The target is a CTP/GMP synthase operon protein from Halobacteria.

Target sequence: MQVIVAGADESEIADPIDAEGHDVTAIDVADGTSLADAGIENTDVYLLTEMAQATSIAVAKDHNPDVRVVVYAEGSLPEFATRQADLVIDPALLDPEAVAEELA

Starting minibinder sequence: GLRERAYSQELQMNAPGGIGYVTVTATPNINDPNKVTVDVTKPDGYKVTAEPDYDPNKKIARVKVTIIPEDDPDEPNRITLTILKRVELEAQ

Computed backbone of the complex, before any changes:
Amino acid sequence: MQVIVAGADESEIADPIDAEGHDVTAIDVADGTSLADAGIENTDVYLLTEMAQATSIAVAKDHNPDVRVVVYAEGSLPEFATRQADLVIDPALLDPEAVAEELA
Amino acid sequence: GLRERAYSQELQMNAPGGIGYVTVTATPNINDPNKVTVDVTKPDGYKVTAEPDYDPNKKIARVKVTIIPEDDPDEPNRITLTILKRVELEAQ
Repeated sequence: MQVIVAGADESEIADPIDAEGHDVTAIDVADGTSLADAGIENTDVYLLTEMAQATSIAVAKDHNPDVRVVVYAEGSLPEFATRQADLVIDPALLDPEAVAEELA
Repeated sequence: GLRERAYSQELQMNAPGGIGYVTVTATPNINDPNKVTVDVTKPDGYKVTAEPDYDPNKKIARVKVTIIPEDDPDEPNRITLTILKRVELEAQ
């Protein structure tokens, strides 16, 4: 699969996803330019690691309506992201390696 | 010993009076290792279902949540997402 990991990725979830054999592109700040440059149009999974960047979910869906949206971040999911996310995971409760296995 | 601990996820929704929360809580069952109990609280104006699919070996619950606004029940306003949580008995 092609996976974009957006945000600071404090849990380093990009590493076990790469280890599962996926193509992982990490971006720090997700906006229209960075998502296009990262290849969002051909991406299977958009994985967001920061709730503060949740508006990027709408940008990702604009470029790729079929992209699967995974939120791997602490906190309450804001309403606009609740409408667009497919999978929500609390990093405190499920470690990065377990998540990478579930995506496979 | 072991005890049952509740694990919750909050989902914000627009609601009368501002922001409301759908809170989905999963609790392991000390008497049945194959089961989790799911409870939901919600703001007025929504119907919410939450259906768990629990893996007792990995202790992972996949909870499919459906949120339907009561005043706009058409398909485009339906919200569906999955919450993934490790749900296990707590050691004390």

Every structure and every effect on binding described here is a computational prediction, not a measurement.

The first variant combines p.Leu11Met, p.Arg62Asn and p.Arg86Lys in the binder, and the prediction reads as a large loss for binding. In the parent sequence, Leu11 rests against target Leu77 and Thr82, Arg62 forms a salt bridge with target Glu102, and Arg86 lies along target Leu94 while pairing with Asp95. Asparagine removes a charge, lysine shortens the reach of another, and methionine is more flexible than leucine. The variant has no dependable placement on the target, and any of these changes could be responsible.

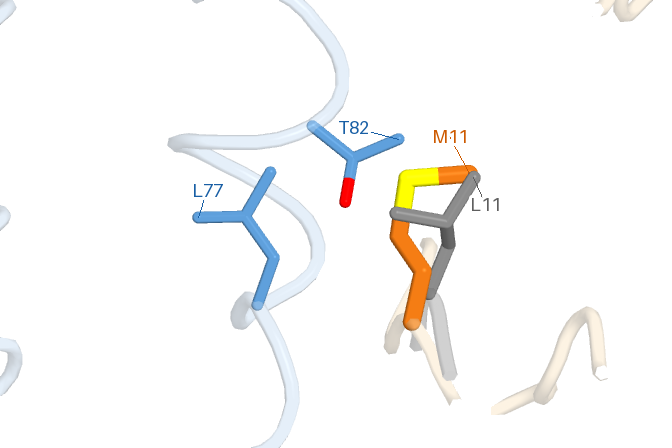
Binder p.Leu11Met is overlaid on the parent pose, with the old side chain gray, the new one orange, and target Leu77 and Thr82 blue. Throughout, dashed lines are the polar contacts of just the one model drawn; the text counts only contacts that most of the models share.

With the parent sequence as the baseline, p.Arg62Tyr sharply lowers predicted affinity. Tyrosine cannot supply the positive charge that arginine offers target Glu102, and the binding geometry becomes uncertain. The lost salt bridge is a likely cause, although the ring may also fit poorly.

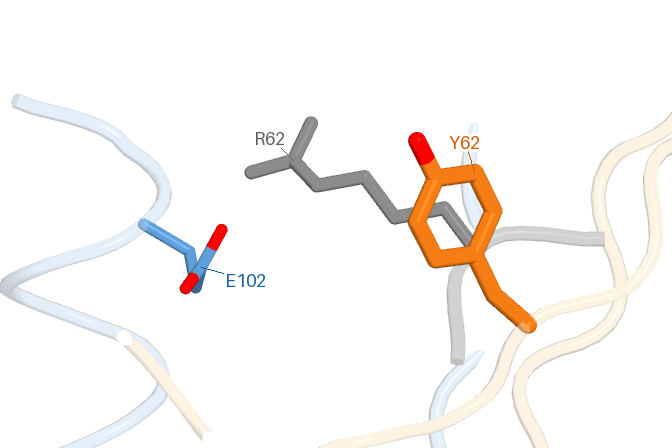
Binder p.Arg62Tyr is overlaid on the parent pose beside target Glu102.

With p.Asn29Asp in place, the binder is expected to bind about as well as before. Neither side chain makes a lasting target contact from this loop, which may explain why the charge is tolerated. Elsewhere, binder Gln12 gains contact with target Ser76, and binder Ile60 with target Glu102, without evident benefit. The mutation is not retained.

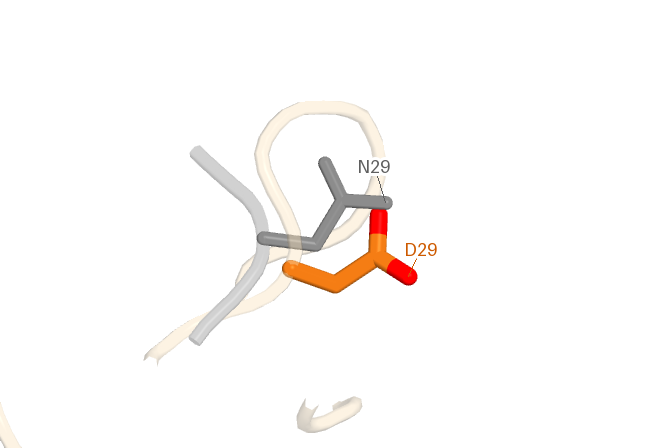
Binder p.Asn29Asp is shown with no target residue near enough to draw.

Introducing p.Leu81Val into the binder greatly decreases its computed affinity. Leu81 presses against target Thr82 from a strand that pairs with the target's backbone. Valine is still hydrophobic, but it is shorter and branches closer to the main chain, so it may fail to reach. No reliable docking emerges.

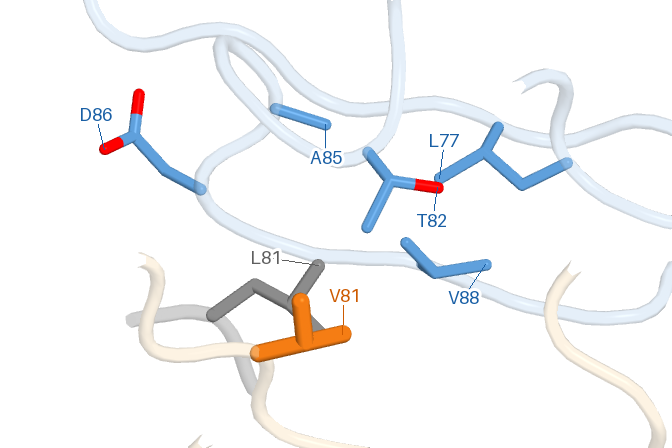
Binder p.Leu81Val is overlaid on the parent pose among target Leu77, Thr82, Ala85, Asp86 and Val88.

With p.Leu11Arg, p.Thr82Ser and p.Leu84Phe, the modelled complex seems far more loosely bound. Arginine brings a charge to where binder Leu11 meets target Leu77 and Thr82. Serine trims the binder's own Thr82, which touches target Leu87, and phenylalanine enlarges a side chain fitted against target Ile89, Leu94 and Glu102. Each could disturb the packing, but the variant's arrangement is uncertain and their effects cannot be separated.

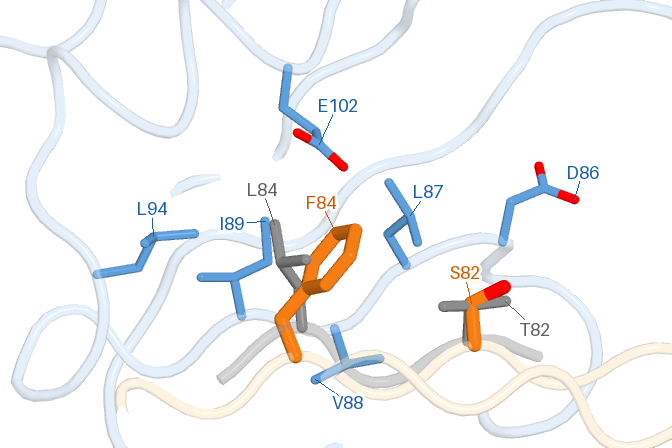
Binder p.Leu84Phe and p.Thr82Ser appear with target Asp86, Leu87, Val88, Ile89, Leu94 and Glu102.

What p.Leu81Asn does to predicted binding is weaken it severely. A polar amide replaces the hydrocarbon lying against target Thr82, and the binder finds no settled position. Since both valine and asparagine fare badly, the site appears to need leucine's length and shape along with its nonpolar surface.

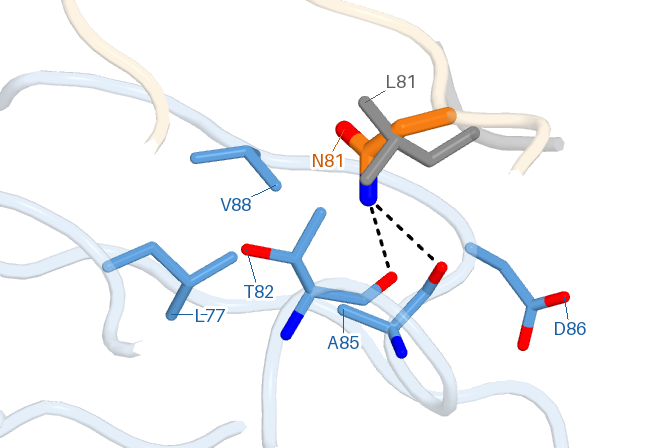
Binder p.Leu81Asn appears among target Leu77, Thr82, Ala85, Asp86 and Val88.

On the computed evidence, p.Ile60Thr is a major loss for binding. Binder Ile60 extends from a strand to meet target Leu94. Threonine keeps the branching but is smaller and carries a hydroxyl, probably making it a poor partner for leucine. The resulting complex is ill defined.

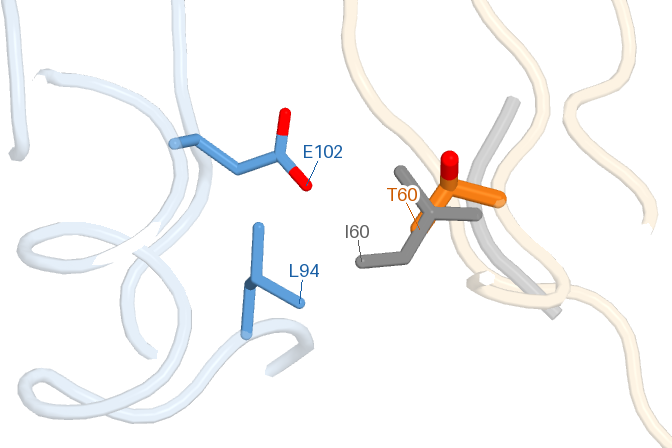
Binder p.Ile60Thr is overlaid on the parent pose near target Leu94 and Glu102.

Relative to the parent sequence, p.Glu10Gln, p.Arg62Lys and p.Lys85Ile together lower predicted affinity steeply. Binder Glu10 hydrogen-bonds to target Ser76, Arg62 pairs with target Glu102, and Lys85 only grazes target Leu93. Glutamine can still form hydrogen bonds and lysine is still positive, yet no trustworthy pose results. Conservative substitutions may miss the required geometry, though the isoleucine could also be at fault.

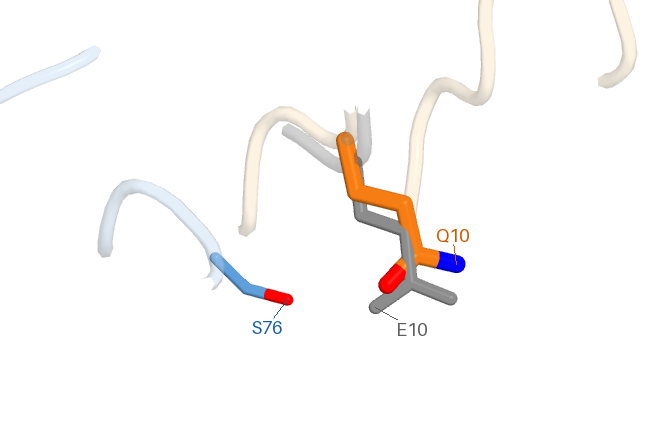
Binder p.Glu10Gln is overlaid on the parent pose beside target Ser76.

With p.Ile60Tyr in place, the binder is expected to bind much worse. A broad aromatic ring replaces the compact side chain beside target Leu94, and the docking becomes doubtful. Together with the threonine result, this suggests a site suited to a medium-sized aliphatic residue.

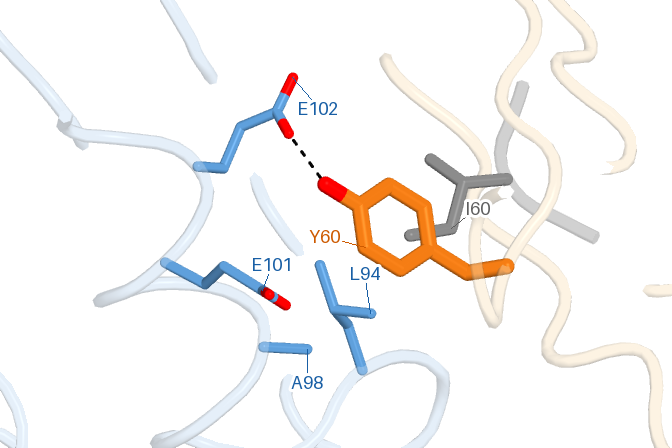
Binder p.Ile60Tyr appears with target Leu94, Ala98, Glu101 and Glu102.

Introducing p.Gln9Asp, p.Met13Gly and p.Ile79Leu greatly decreases modelled affinity. In the parent sequence, Gln9 hydrogen-bonds to the backbone of target Gly75 and touches Val88, Met13 meets target Glu79, and Ile79 lies against target Thr82 and Arg83. Aspartate lacks glutamine's hydrogen-bond donor, glycine tends to destabilize strands, and leucine shifts a branch point. With no credible pose to inspect, the cause remains open.

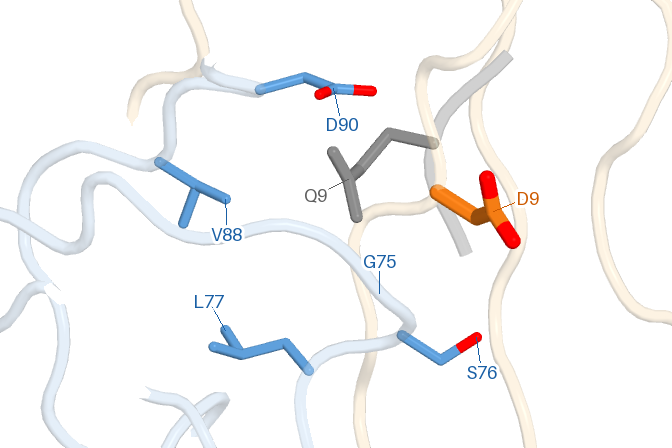
Binder p.Gln9Asp is overlaid on the parent pose near target Gly75, Ser76, Leu77, Val88 and Asp90.

With p.Ile79Lys, p.Thr82Tyr and p.Arg86Phe, the predicted complex seems much looser. Lysine would sit near the like-charged target Arg83, and phenylalanine cannot keep the salt bridge to target Asp95. Tyrosine adds bulk where the binder's backbone bonds to target Asp86 and Val88. Any of these might explain why the binder has no clear resting place.

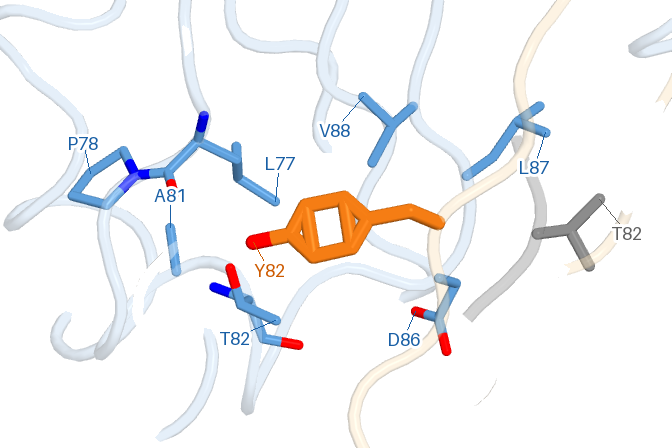
Binder p.Thr82Tyr is overlaid on the parent pose among target Leu77, Pro78, Ala81, Thr82, Asp86, Leu87 and Val88.

The computed effect of p.Leu84Ala is to weaken binding drastically. Binder Leu84 shares backbone hydrogen bonding with target Val88 and nestles against Ile89, Leu94 and Glu102. Alanine could in principle keep the backbone pairing, so the loss of a convincing pose suggests that side-chain packing is needed too.

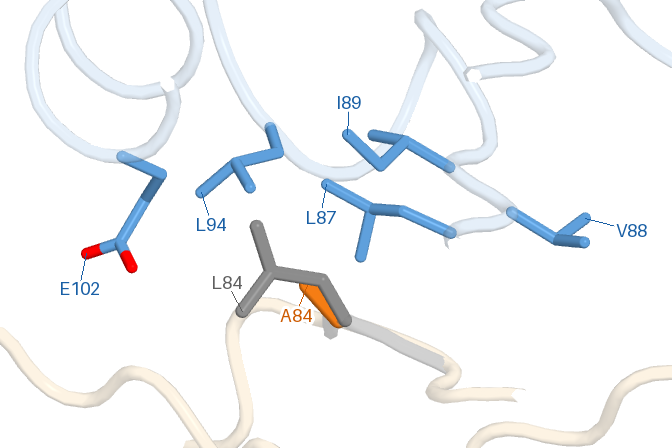
Binder p.Leu84Ala appears with target Leu87, Val88, Ile89, Leu94 and Glu102.

As the prediction reads, p.Asn14Asp is a gain for binding. Both side chains lie against target Glu79, and aspartate brings like charges together, which would ordinarily be unfavorable. Binder Gln12 gains a hydrogen bond to target Ser76, so a nearby adjustment may compensate, but the direct contact does not explain the gain. This variant becomes the parent sequence.

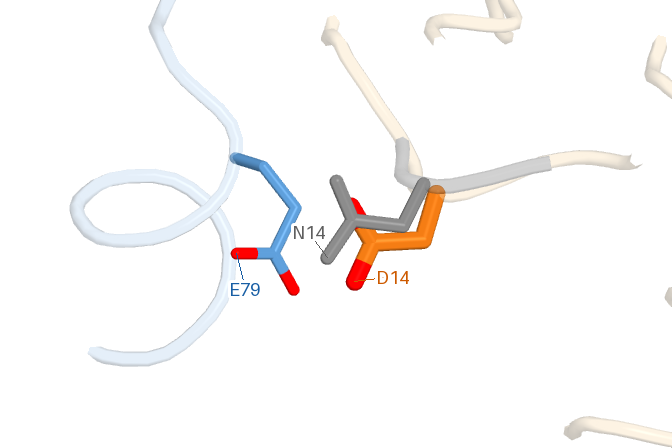
Binder p.Asn14Asp appears beside target Glu79.

Against this new baseline, p.Met13Leu, p.Tyr46Trp and p.Ile83Leu raise predicted affinity. Binder Leu83 settles against target Val88, which isoleucine only skims. Met13 rests on target Thr82 in the parent sequence, whereas Leu13 merely brushes that residue and Glu79. Neither aromatic residue at binder position 46 steadily touches the target. Closer hydrophobic packing at position 83 is a plausible explanation, though no variant isolates it. All three mutations are carried forward.

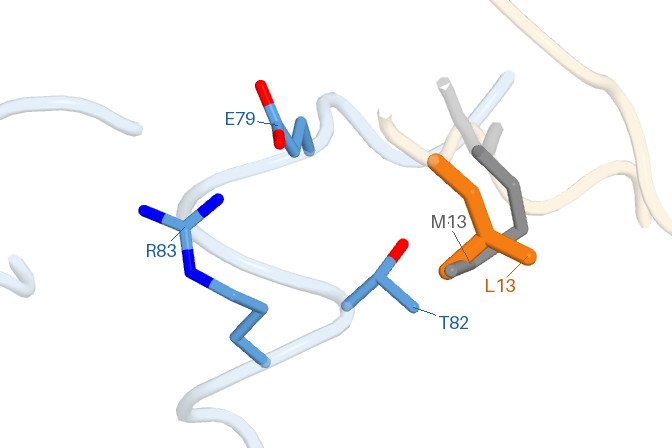
Binder p.Met13Leu appears with target Glu79, Thr82 and Arg83.

With p.Gln12Tyr, p.Asp14Asn and p.Leu84Trp in place, the binder is expected to bind far worse. Binder Gln12 lies along target Leu77, Pro78 and Glu79, with hydrogen bonds to target Ser76 and, through the backbone, Leu77 and Thr82. Tyrosine may crowd this stretch, as tryptophan may crowd target Ile89 and Glu102, while asparagine undoes an earlier gain. The pose is too uncertain to distinguish these effects, and the parent sequence stands.

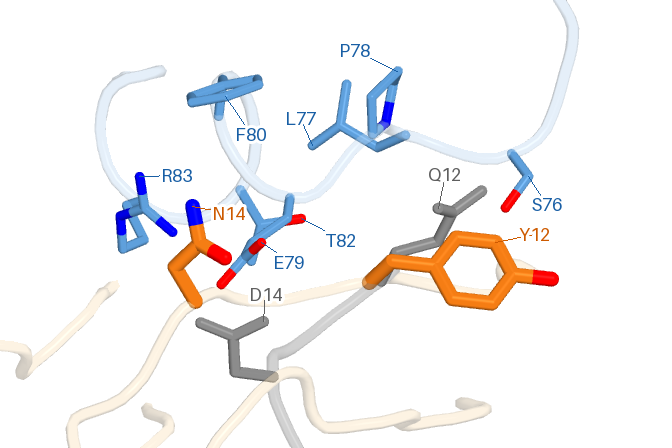
Binder p.Gln12Tyr and p.Asp14Asn are overlaid on the parent pose with target Ser76, Leu77, Pro78, Glu79, Phe80, Thr82 and Arg83.

What p.Lys85Tyr does to modelled binding is strengthen it. The binder trades a salt bridge with target Asp90 for packing against target Leu93. Binder Gln9 also moves its hydrogen bond from the backbone of target Gly75 to that of Asp90, and now touches Asp90 and Leu93. Meanwhile, binder Glu10 loses its backbone bond to target Leu77, and Gln12 its hydrogen bond to target Ser76. The packing around Leu93 may outweigh these losses, and the mutation is kept.

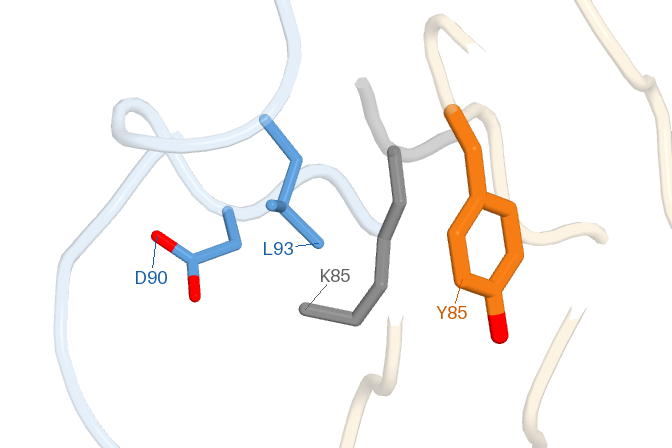
Binder p.Lys85Tyr appears with target Asp90 and Leu93.

The best design overall carries p.Met13Leu, p.Asn14Asp, p.Tyr46Trp, p.Ile83Leu and p.Lys85Tyr. It is predicted to bind far better than the starting design, through a confidently modelled interface.

Final sequence: GLRERAYSQELQLDAPGGIGYVTVTATPNINDPNKVTVDVTKPDGWKVTAEPDYDPNKKIARVKVTIIPEDDPDEPNRITLTLLYRVELEAQ

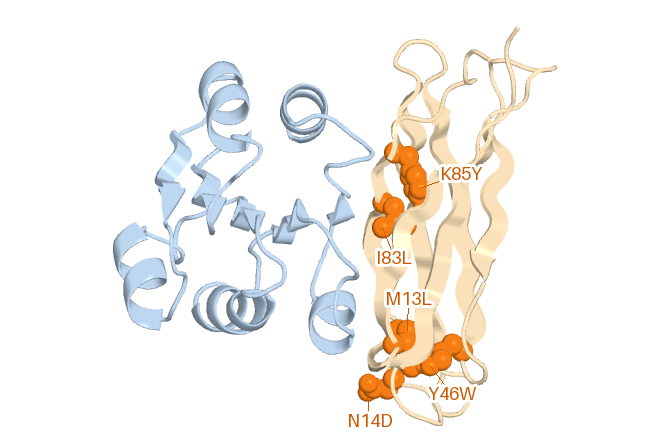
The whole final complex shows the target in pale blue and the binder in pale orange, with side chains that differ from the start as orange spheres.

For this target, the predictions favor backbone pairing supported by closely fitted hydrophobic side chains. Binder Thr82 and Leu84 pair with the target backbone around Asp86 and Val88, while binder Gln12 pairs with target Leu77, which binder Leu11 also covers. The clearest preferences are for leucine at binder positions 81 and 84 and isoleucine at 60. Tyrosine is favored over lysine at 85, facing target Leu93, and leucine at 83 may help against target Val88.

The favored designs also meet target Glu102 with binder Lys58 and Arg62, and target Asp95 with binder Arg86, although only Arg62 is tested alone. Charge matching is an incomplete guide, since aspartate is preferred to asparagine at binder position 14 despite the neighboring target Glu79. In the binder, the predictions argue most directly against shortening Leu81 or Leu84, making Ile60 polar or bulky, and exchanging Arg62 for an uncharged ring.